The surface covered by this binder lay mostly on the β-strands of a GNAT family N-acetyltransferase from Bacteroidota, where exposed hydrophobic side chains sat among charged and polar ones. The binder, a 71-residue miniprotein, laid two helices across it.

Target sequence: MIRPYAAKDKPETIALLRQNTPAYFDPSEEADFNHYLDVEREDYFVYEEEGRIVGAGGINYFPKEKTARISWDMVDPAMQGKGIGKKLTQFRIDHILKDPRIAFIVVRTSQLAYAFYEKMGFEVISIEQDYWAKNYHLYLMQMPVIQSK

Starting binder sequence: NEERDLSPEERFEKFKEDMEVFNALQAEEYEKLQERAEKKGFSEEEKEEFIRILLRGYIRLFLRLLERLLQ

In silico complex, binder last:
Amino acid sequence: MIRPYAAKDKPETIALLRQNTPAYFDPSEEADFNHYLDVEREDYFVYEEEGRIVGAGGINYFPKEKTARISWDMVDPAMQGKGIGKKLTQFRIDHILKDPRIAFIVVRTSQLAYAFYEKMGFEVISIEQDYWAKNYHLYLMQMPVIQSK
Amino acid sequence: NEERDLSPEERFEKFKEDMEVFNALQAEEYEKLQERAEKKGFSEEEKEEFIRILLRGYIRLFLRLLERLLQ
């Protein structure tokens, strides 16, 4: 089940990042994630299953630009194919929908993962070659917040 | 929060505001891409691929903003 991250979750959440490194994160990003959790975090969520954290992802808000950014998305590799990433992403989209300040959601990802976010309703709006590492590009993606009946 | 009912004029004003935010981000990102292309010397194949991806994204996002206006 998806719930808010609490400070006690930090060791297990860092362990989750390590399980996704180097496949999805560069080793240098662990320090950035430590900083994020302690200093930059606004809304961060964990997917808990049988008392274990098997997924996580966050939201940061930039209301002056009418934008929310989802970030630090990770899923336990052993739990792949169970729709955890989709559930975490949809949960955060629905959460953002409740904030009247926000008109757009953005995500920063790579050429390896952008197809997942396209299926969730994001479209690529910028590419920065070799941003994460040589041959690993930044794909900036955006979707409008859509309220429908 | 419940969705507010907006008049046709209010819906169009919200659309214009959202389009301004959307276009500002696009212009900023386009400027950054030009700077990077000048420094890194993108191949013609890379330029074509990036242009196709970015144009597709822009068009699709614009159409979704229009859909939101027309609902």

All structures and effects on binding were computed, not measured. Each variant was compared with its parent, the best design up to that point.

## N1Q and R68A

Under N1Q and R68A, predicted affinity went down. The binder's terminal Asn1 had no stable contact, whereas Arg68, on helix 2, hydrogen-bonded to the backbone of target Val145 and lay against Ile146. The variant could not be placed reliably, leaving the cause unresolved, and the starting design remained the parent.

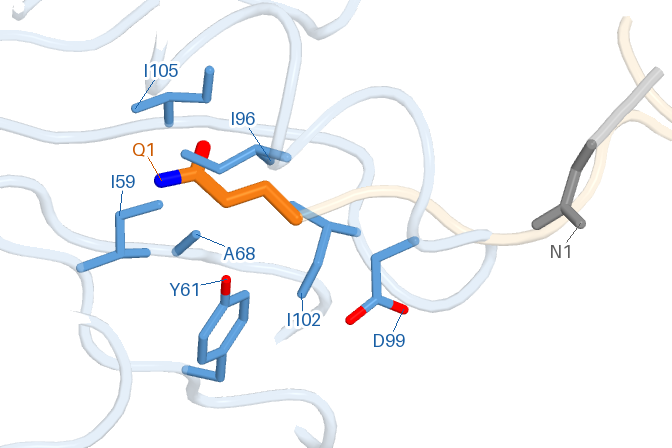
N1Q overlaid on the parent's pose near target Tyr61 and Ile102, with the old side chain gray, the new one orange and target residues blue. These views use one predicted model apiece and draw its polar contacts as dashes; a bond that most other predictions lack is treated as absent in the text.

## R4E and F22L

In silico, the R4E, F22L variant's affinity improved greatly. On helix 1, Phe22 had touched target Phe104 and Gln142; Leu22 kept only Phe104. In the binder's opening loop, Glu4 grazed target Gln147 and Ser148, where arginine had made no lasting contact.

Binder Val21 gained target Ala103, and Leu25 gained Thr67 and Phe104. Binder Lys14 no longer sat near the like charge of target Lys66, while Asp18 lost its contacts with Lys66 and Phe104. The smaller leucine may have let the helix settle differently, although neither swap was tested alone. Both were carried forward.

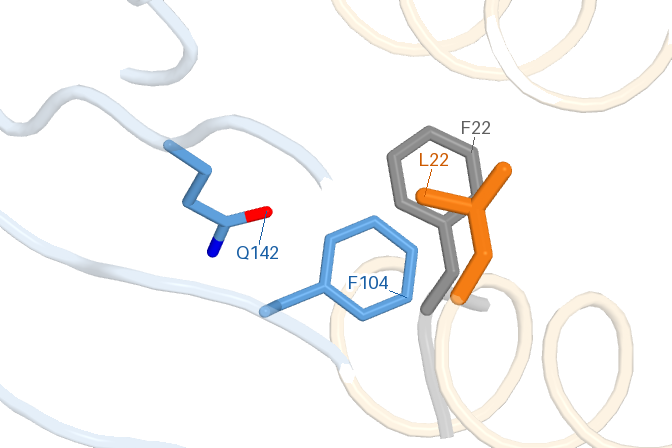
F22L beside target Phe104 and Gln142.

## E4S and L22F

The pairing of E4S with L22F was a large predicted regression. It replaced the loop glutamate and the leucine resting on target Phe104, and no dependable pose emerged. This fitted a preference for leucine at position 22 without isolating it.

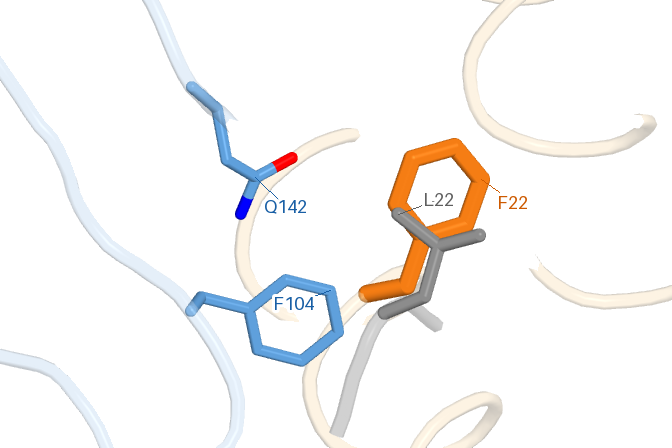
L22F beside target Phe104 and Gln142.

## K40Y

Following K40Y, the binder was predicted to bind far more weakly. Lys40, on helix 1, had only brushed target Glu128 and Gln129. Lost charge complementarity or added bulk may have mattered, but so slight a contact hardly explained the loss of a well-defined pose.

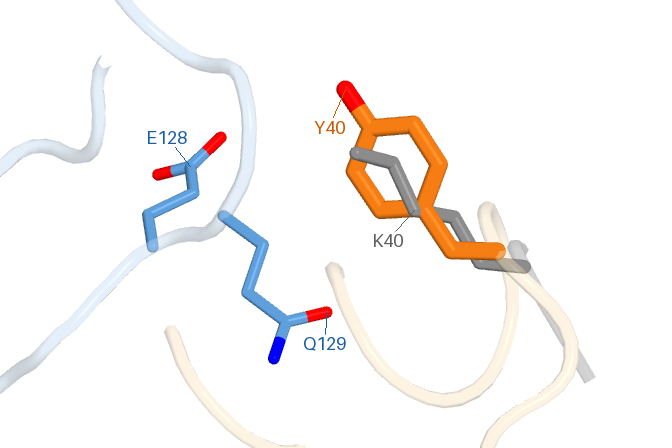
K40Y overlaid on the parent's pose near target Glu128 and Gln129.

## E29R and K40G

Under E29R and K40G, computed affinity fell sharply. Binder Glu29 had lain against target Ile125 and Leu140. Arginine reversed its charge, while glycine at position 40 could have loosened helix 1. The variant's placement was too uncertain to distinguish these effects.

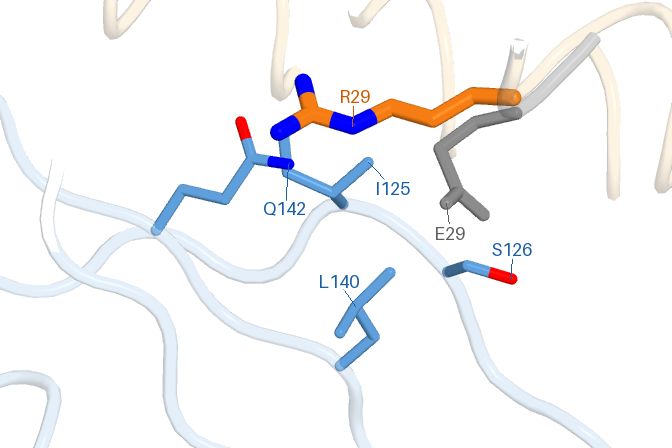
E29R overlaid on the parent's pose near target Ile125 and Leu140.

## L54E

The L54E variant's modelled affinity declined steeply. Leu54, on helix 2, made only glancing contact with target Ile125 in the parent. No reliable complex resulted, but a carboxylate is costly to strip of water and probably suited this nonpolar neighbour poorly.

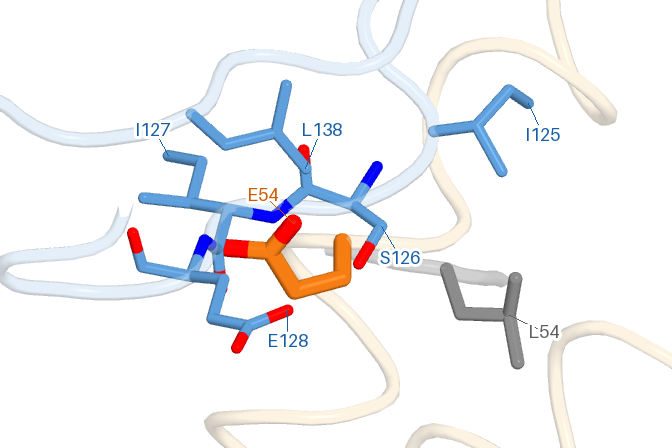
L54E overlaid on the parent's pose near target Ile125 and Ile127.

## F50G and L61D

Together, F50G and L61D were a major computed setback. On helix 2, Phe50 had skimmed target Ile127, while Leu61 nestled among Glu123, Ile125 and Gln142. Aspartate may have repelled target Glu123, and glycine may have weakened the helix; there was no trustworthy pose to check either idea.

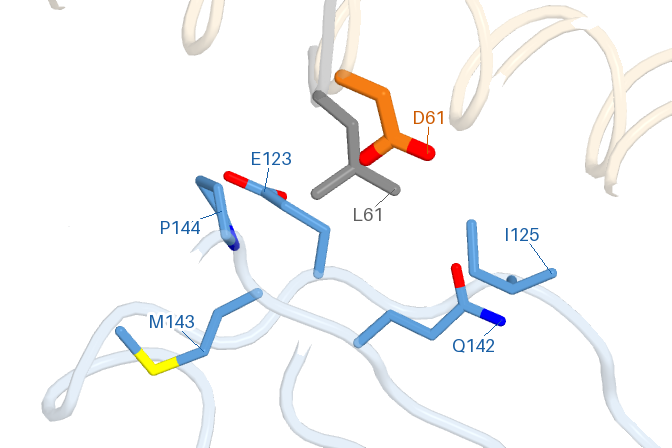
L61D overlaid on the parent's pose near target Glu123, Ile125 and Gln142.

## R36L and L65F

Following R36L and L65F, much weaker binding was expected. Arg36, on helix 1, had formed a salt bridge with target Glu128, which leucine could not supply. Leu65, on helix 2, had fitted against target Phe104 and Pro144, where a ring may have been too bulky. The new contacts were unresolved.

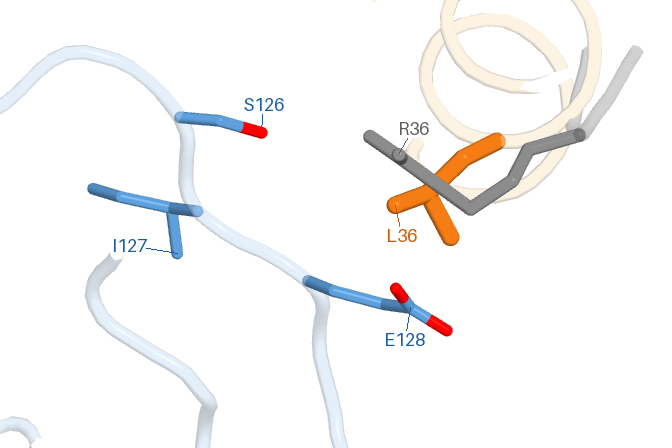
R36L overlaid on the parent's pose near target Glu128.

## E4Q and E29A

With E4Q and E29A, predicted affinity dropped far below the parent's, and the pose became uncertain. Both swaps removed a negative charge. Binder Glu4 had been peripheral, but alanine at position 29 was probably too short to preserve the contacts with target Ile125 and Leu140.

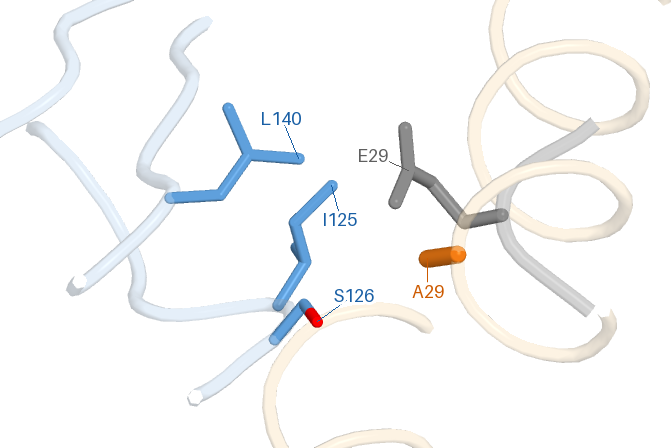
E29A beside target Ile125, Ser126 and Leu140.

## L65I

In silico, the L65I variant lost much of the parent's affinity. The swap preserved size and hydrophobicity, yet gave no convincing complex. Isoleucine branches closer to the backbone and favors helices less, so the fit against target Phe104 and Pro144 plausibly depended on leucine's shape.

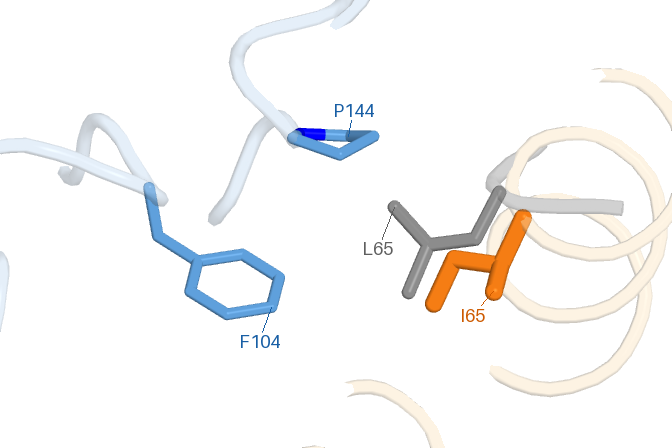
L65I beside target Phe104 and Pro144.

## L25I and R60Q

Combining L25I with R60Q brought a large predicted regression. Leu25, on helix 1, had rested on target Thr67, Phe104 and Gln142; isoleucine lost Phe104 and only grazed Thr67, Ile125 and Gln142. On helix 2, Gln60 gave up arginine's salt bridge to target Glu123. The binder shifted, and its Val21, Glu29 and Leu65 parted from target Ala103, Ile125 and Pro144, respectively. Either swap could have started this wider loosening.

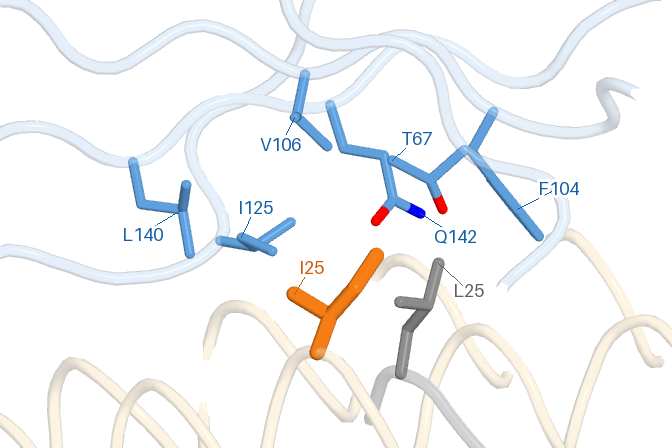
L25I among target Thr67, Phe104, Ile125 and Gln142.

## R36W

After R36W, modelled binding was far weaker, with no settled pose. Tryptophan offered ample surface but no charge to pair with target Glu128. Like the earlier variant containing R36L, this suggested that the salt bridge mattered.

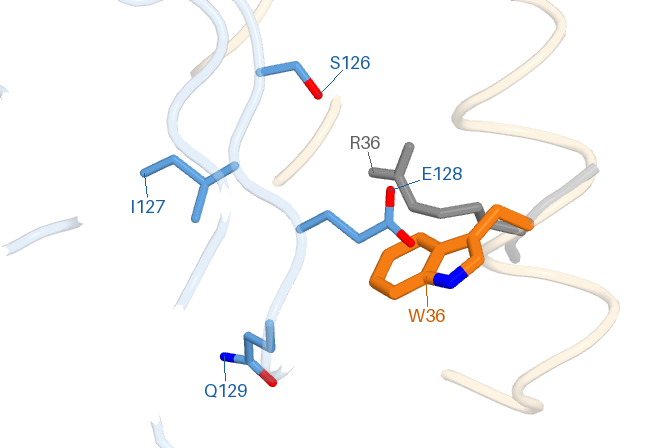
R36W overlaid on the parent's pose near target Ile127 and Glu128.

## R60Y

Under R60Y, computed affinity went down markedly. Binder Arg60 had both lain against target Glu123 and paired with its charge. The variant's contacts were indeterminate, but tyrosine, like glutamine before it, was neutral, pointing to a need for positive charge here.

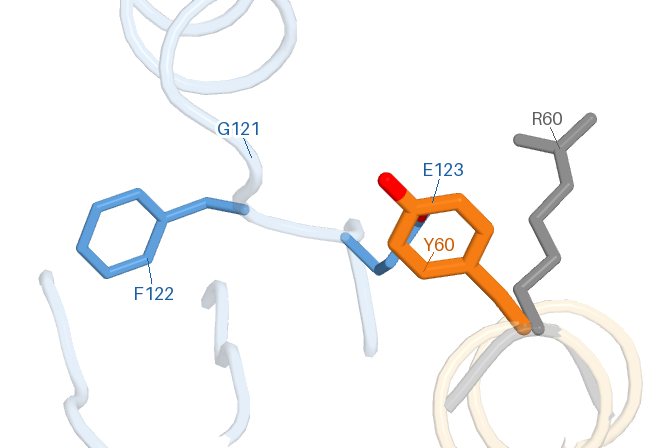
R60Y overlaid on the parent's pose near target Glu123.

## L25F and L61Q

The L25F, L61Q variant's predicted affinity fell well short of the parent's. One swap added bulk by target Thr67 and Phe104; the other put a polar amide where leucine had met Glu123, Ile125 and Gln142. Packing may have suffered on either helix, but no clear binding mode remained to show which.

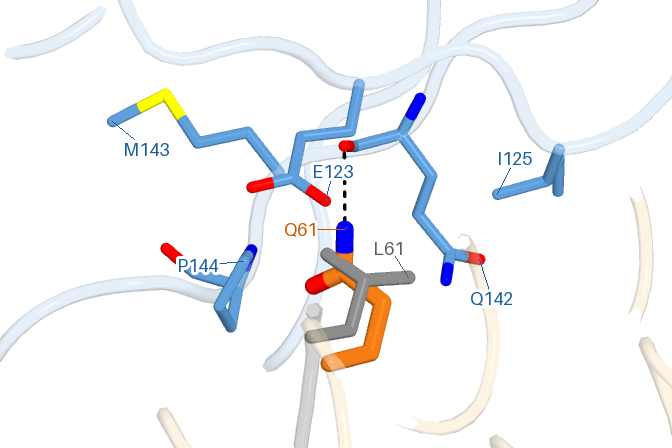
L61Q beside target Glu123, Ile125 and Gln142.

## F50E

The swap F50E was a predicted improvement on the parent. Glutamate, like phenylalanine, only skimmed target Ile127, while farther along helix 2, Arg64 gained packing against target Gly121. The ring was apparently dispensable, although the local contacts did not explain the gain. This variant became the parent.

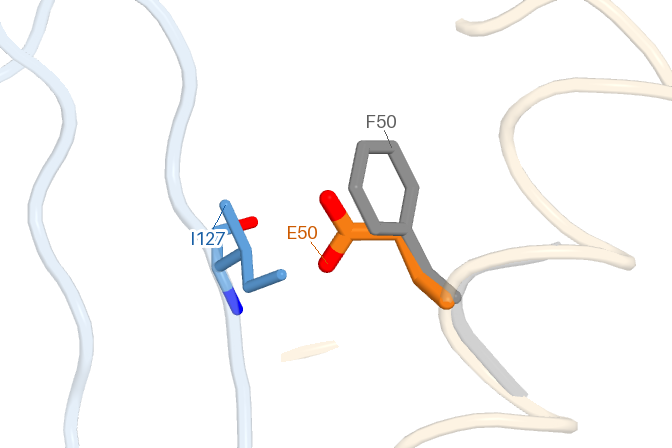
F50E beside target Ile127.

## L22F and L25F

Following L22F and L25F, the binder was expected to bind more weakly. Both rings reached target Gln142, but position 25 lost Thr67 and Phe104. Binder Asp18 regained target Lys66 and Phe104, and binder Gln26 hydrogen-bonded to Gln142. On helix 2, however, Leu61 and Arg64 lost packing against target Met143 and Gly121. The added contacts seemingly did not repay the fit that the leucines had allowed.

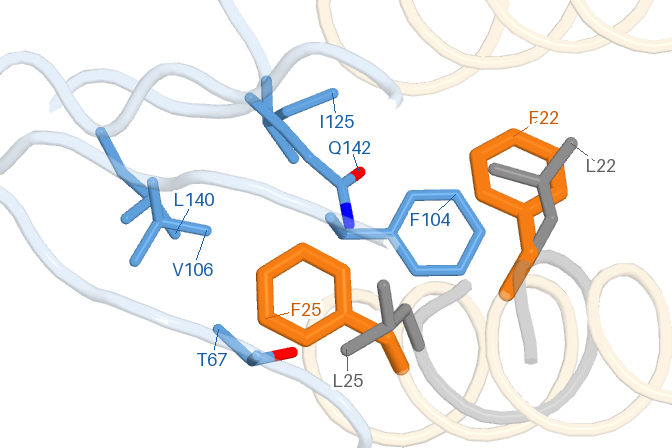
L22F and L25F among target Thr67, Phe104 and Gln142.

## V21W and L61N

Under V21W and L61N, modelled affinity fell steeply. Val21, on helix 1, had tucked against target Lys66, Ala103 and Phe104, where tryptophan may not have fitted. Asparagine removed the hydrophobic surface that binder Leu61 presented to Glu123, Gln142 and Met143. Without a credible pose, both explanations stayed open.

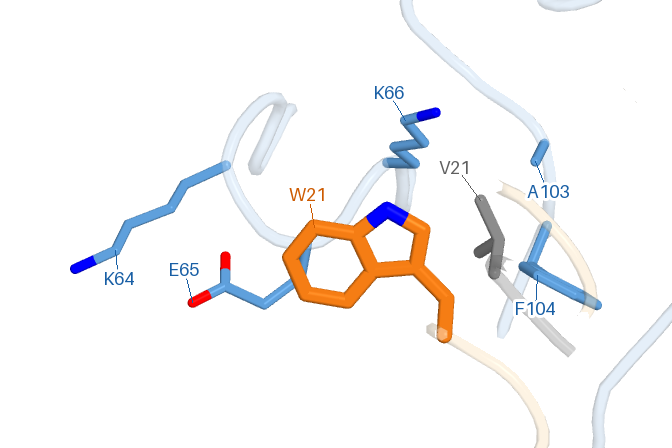
V21W beside target Lys66, Ala103 and Phe104.

## E50R and R68A

In silico, the E50R, R68A variant's affinity improved over the parent's. Binder Arg50 turned a glancing contact with target Ile127 into a hydrogen bond to its backbone. Ala68 still touched target Ile146 but lost the bond to Val145, and binder Arg64 lost its packing against Gly121. The new bond may have outweighed these losses. R68A had also appeared in a lower-ranked variant and was never tested alone, so its own effect remained unknown. Both swaps were kept.

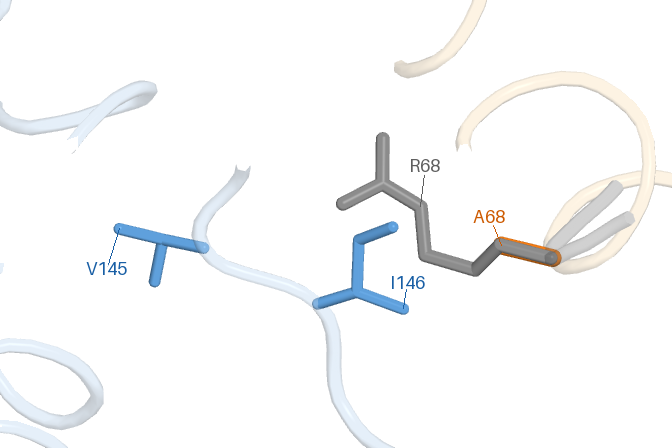
R68A beside target Val145 and Ile146.

## The design and its interface

This last variant ranked best overall, with predicted binding far above that of the start, from which it differed by R4E, F22L, F50R and R68A.

Final binder sequence: NEEEDLSPEERFEKFKEDMEVLNALQAEEYEKLQERAEKKGFSEEEKEERIRILLRGYIRLFLRLLEALLQ

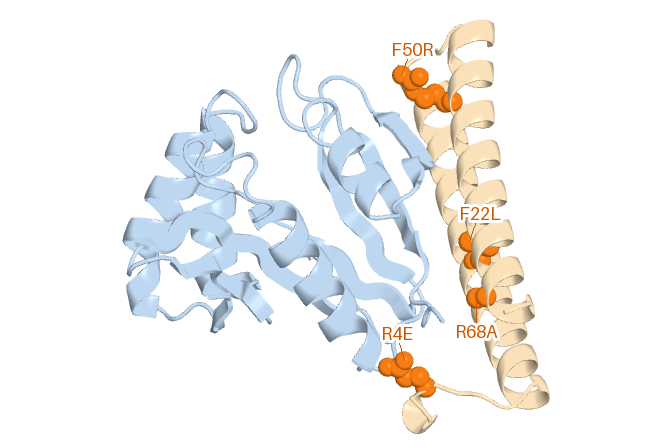
The final complex, with the target pale blue, the binder pale orange and side chains that differ from the start as orange spheres.

The predictions favored a center of compact aliphatic side chains: binder Val21, Leu22, Leu25 and Leu65 around target Phe104, with Leu61 against Glu123, Gln142 and Met143. Binder Glu29, Ile53 and Tyr58 extended the packing over target Val124 and Ile125. Around this center they favored arginines, with Arg36 and Arg60 pairing with target Glu128 and Glu123, and Arg50 and Arg64 bonding to the backbone of Ile127 and Gly121.

Binder positions 50 and 68 left some room for change. The swaps to avoid, bearing in mind that many were tested in pairs, were aromatic rings at 21, 22, 25, 40 or 65, isoleucine at 25 or 65, polar or acidic residues at 61, glutamate at 54, alanine or arginine at 29, and neutral replacements for either salt-bridging arginine.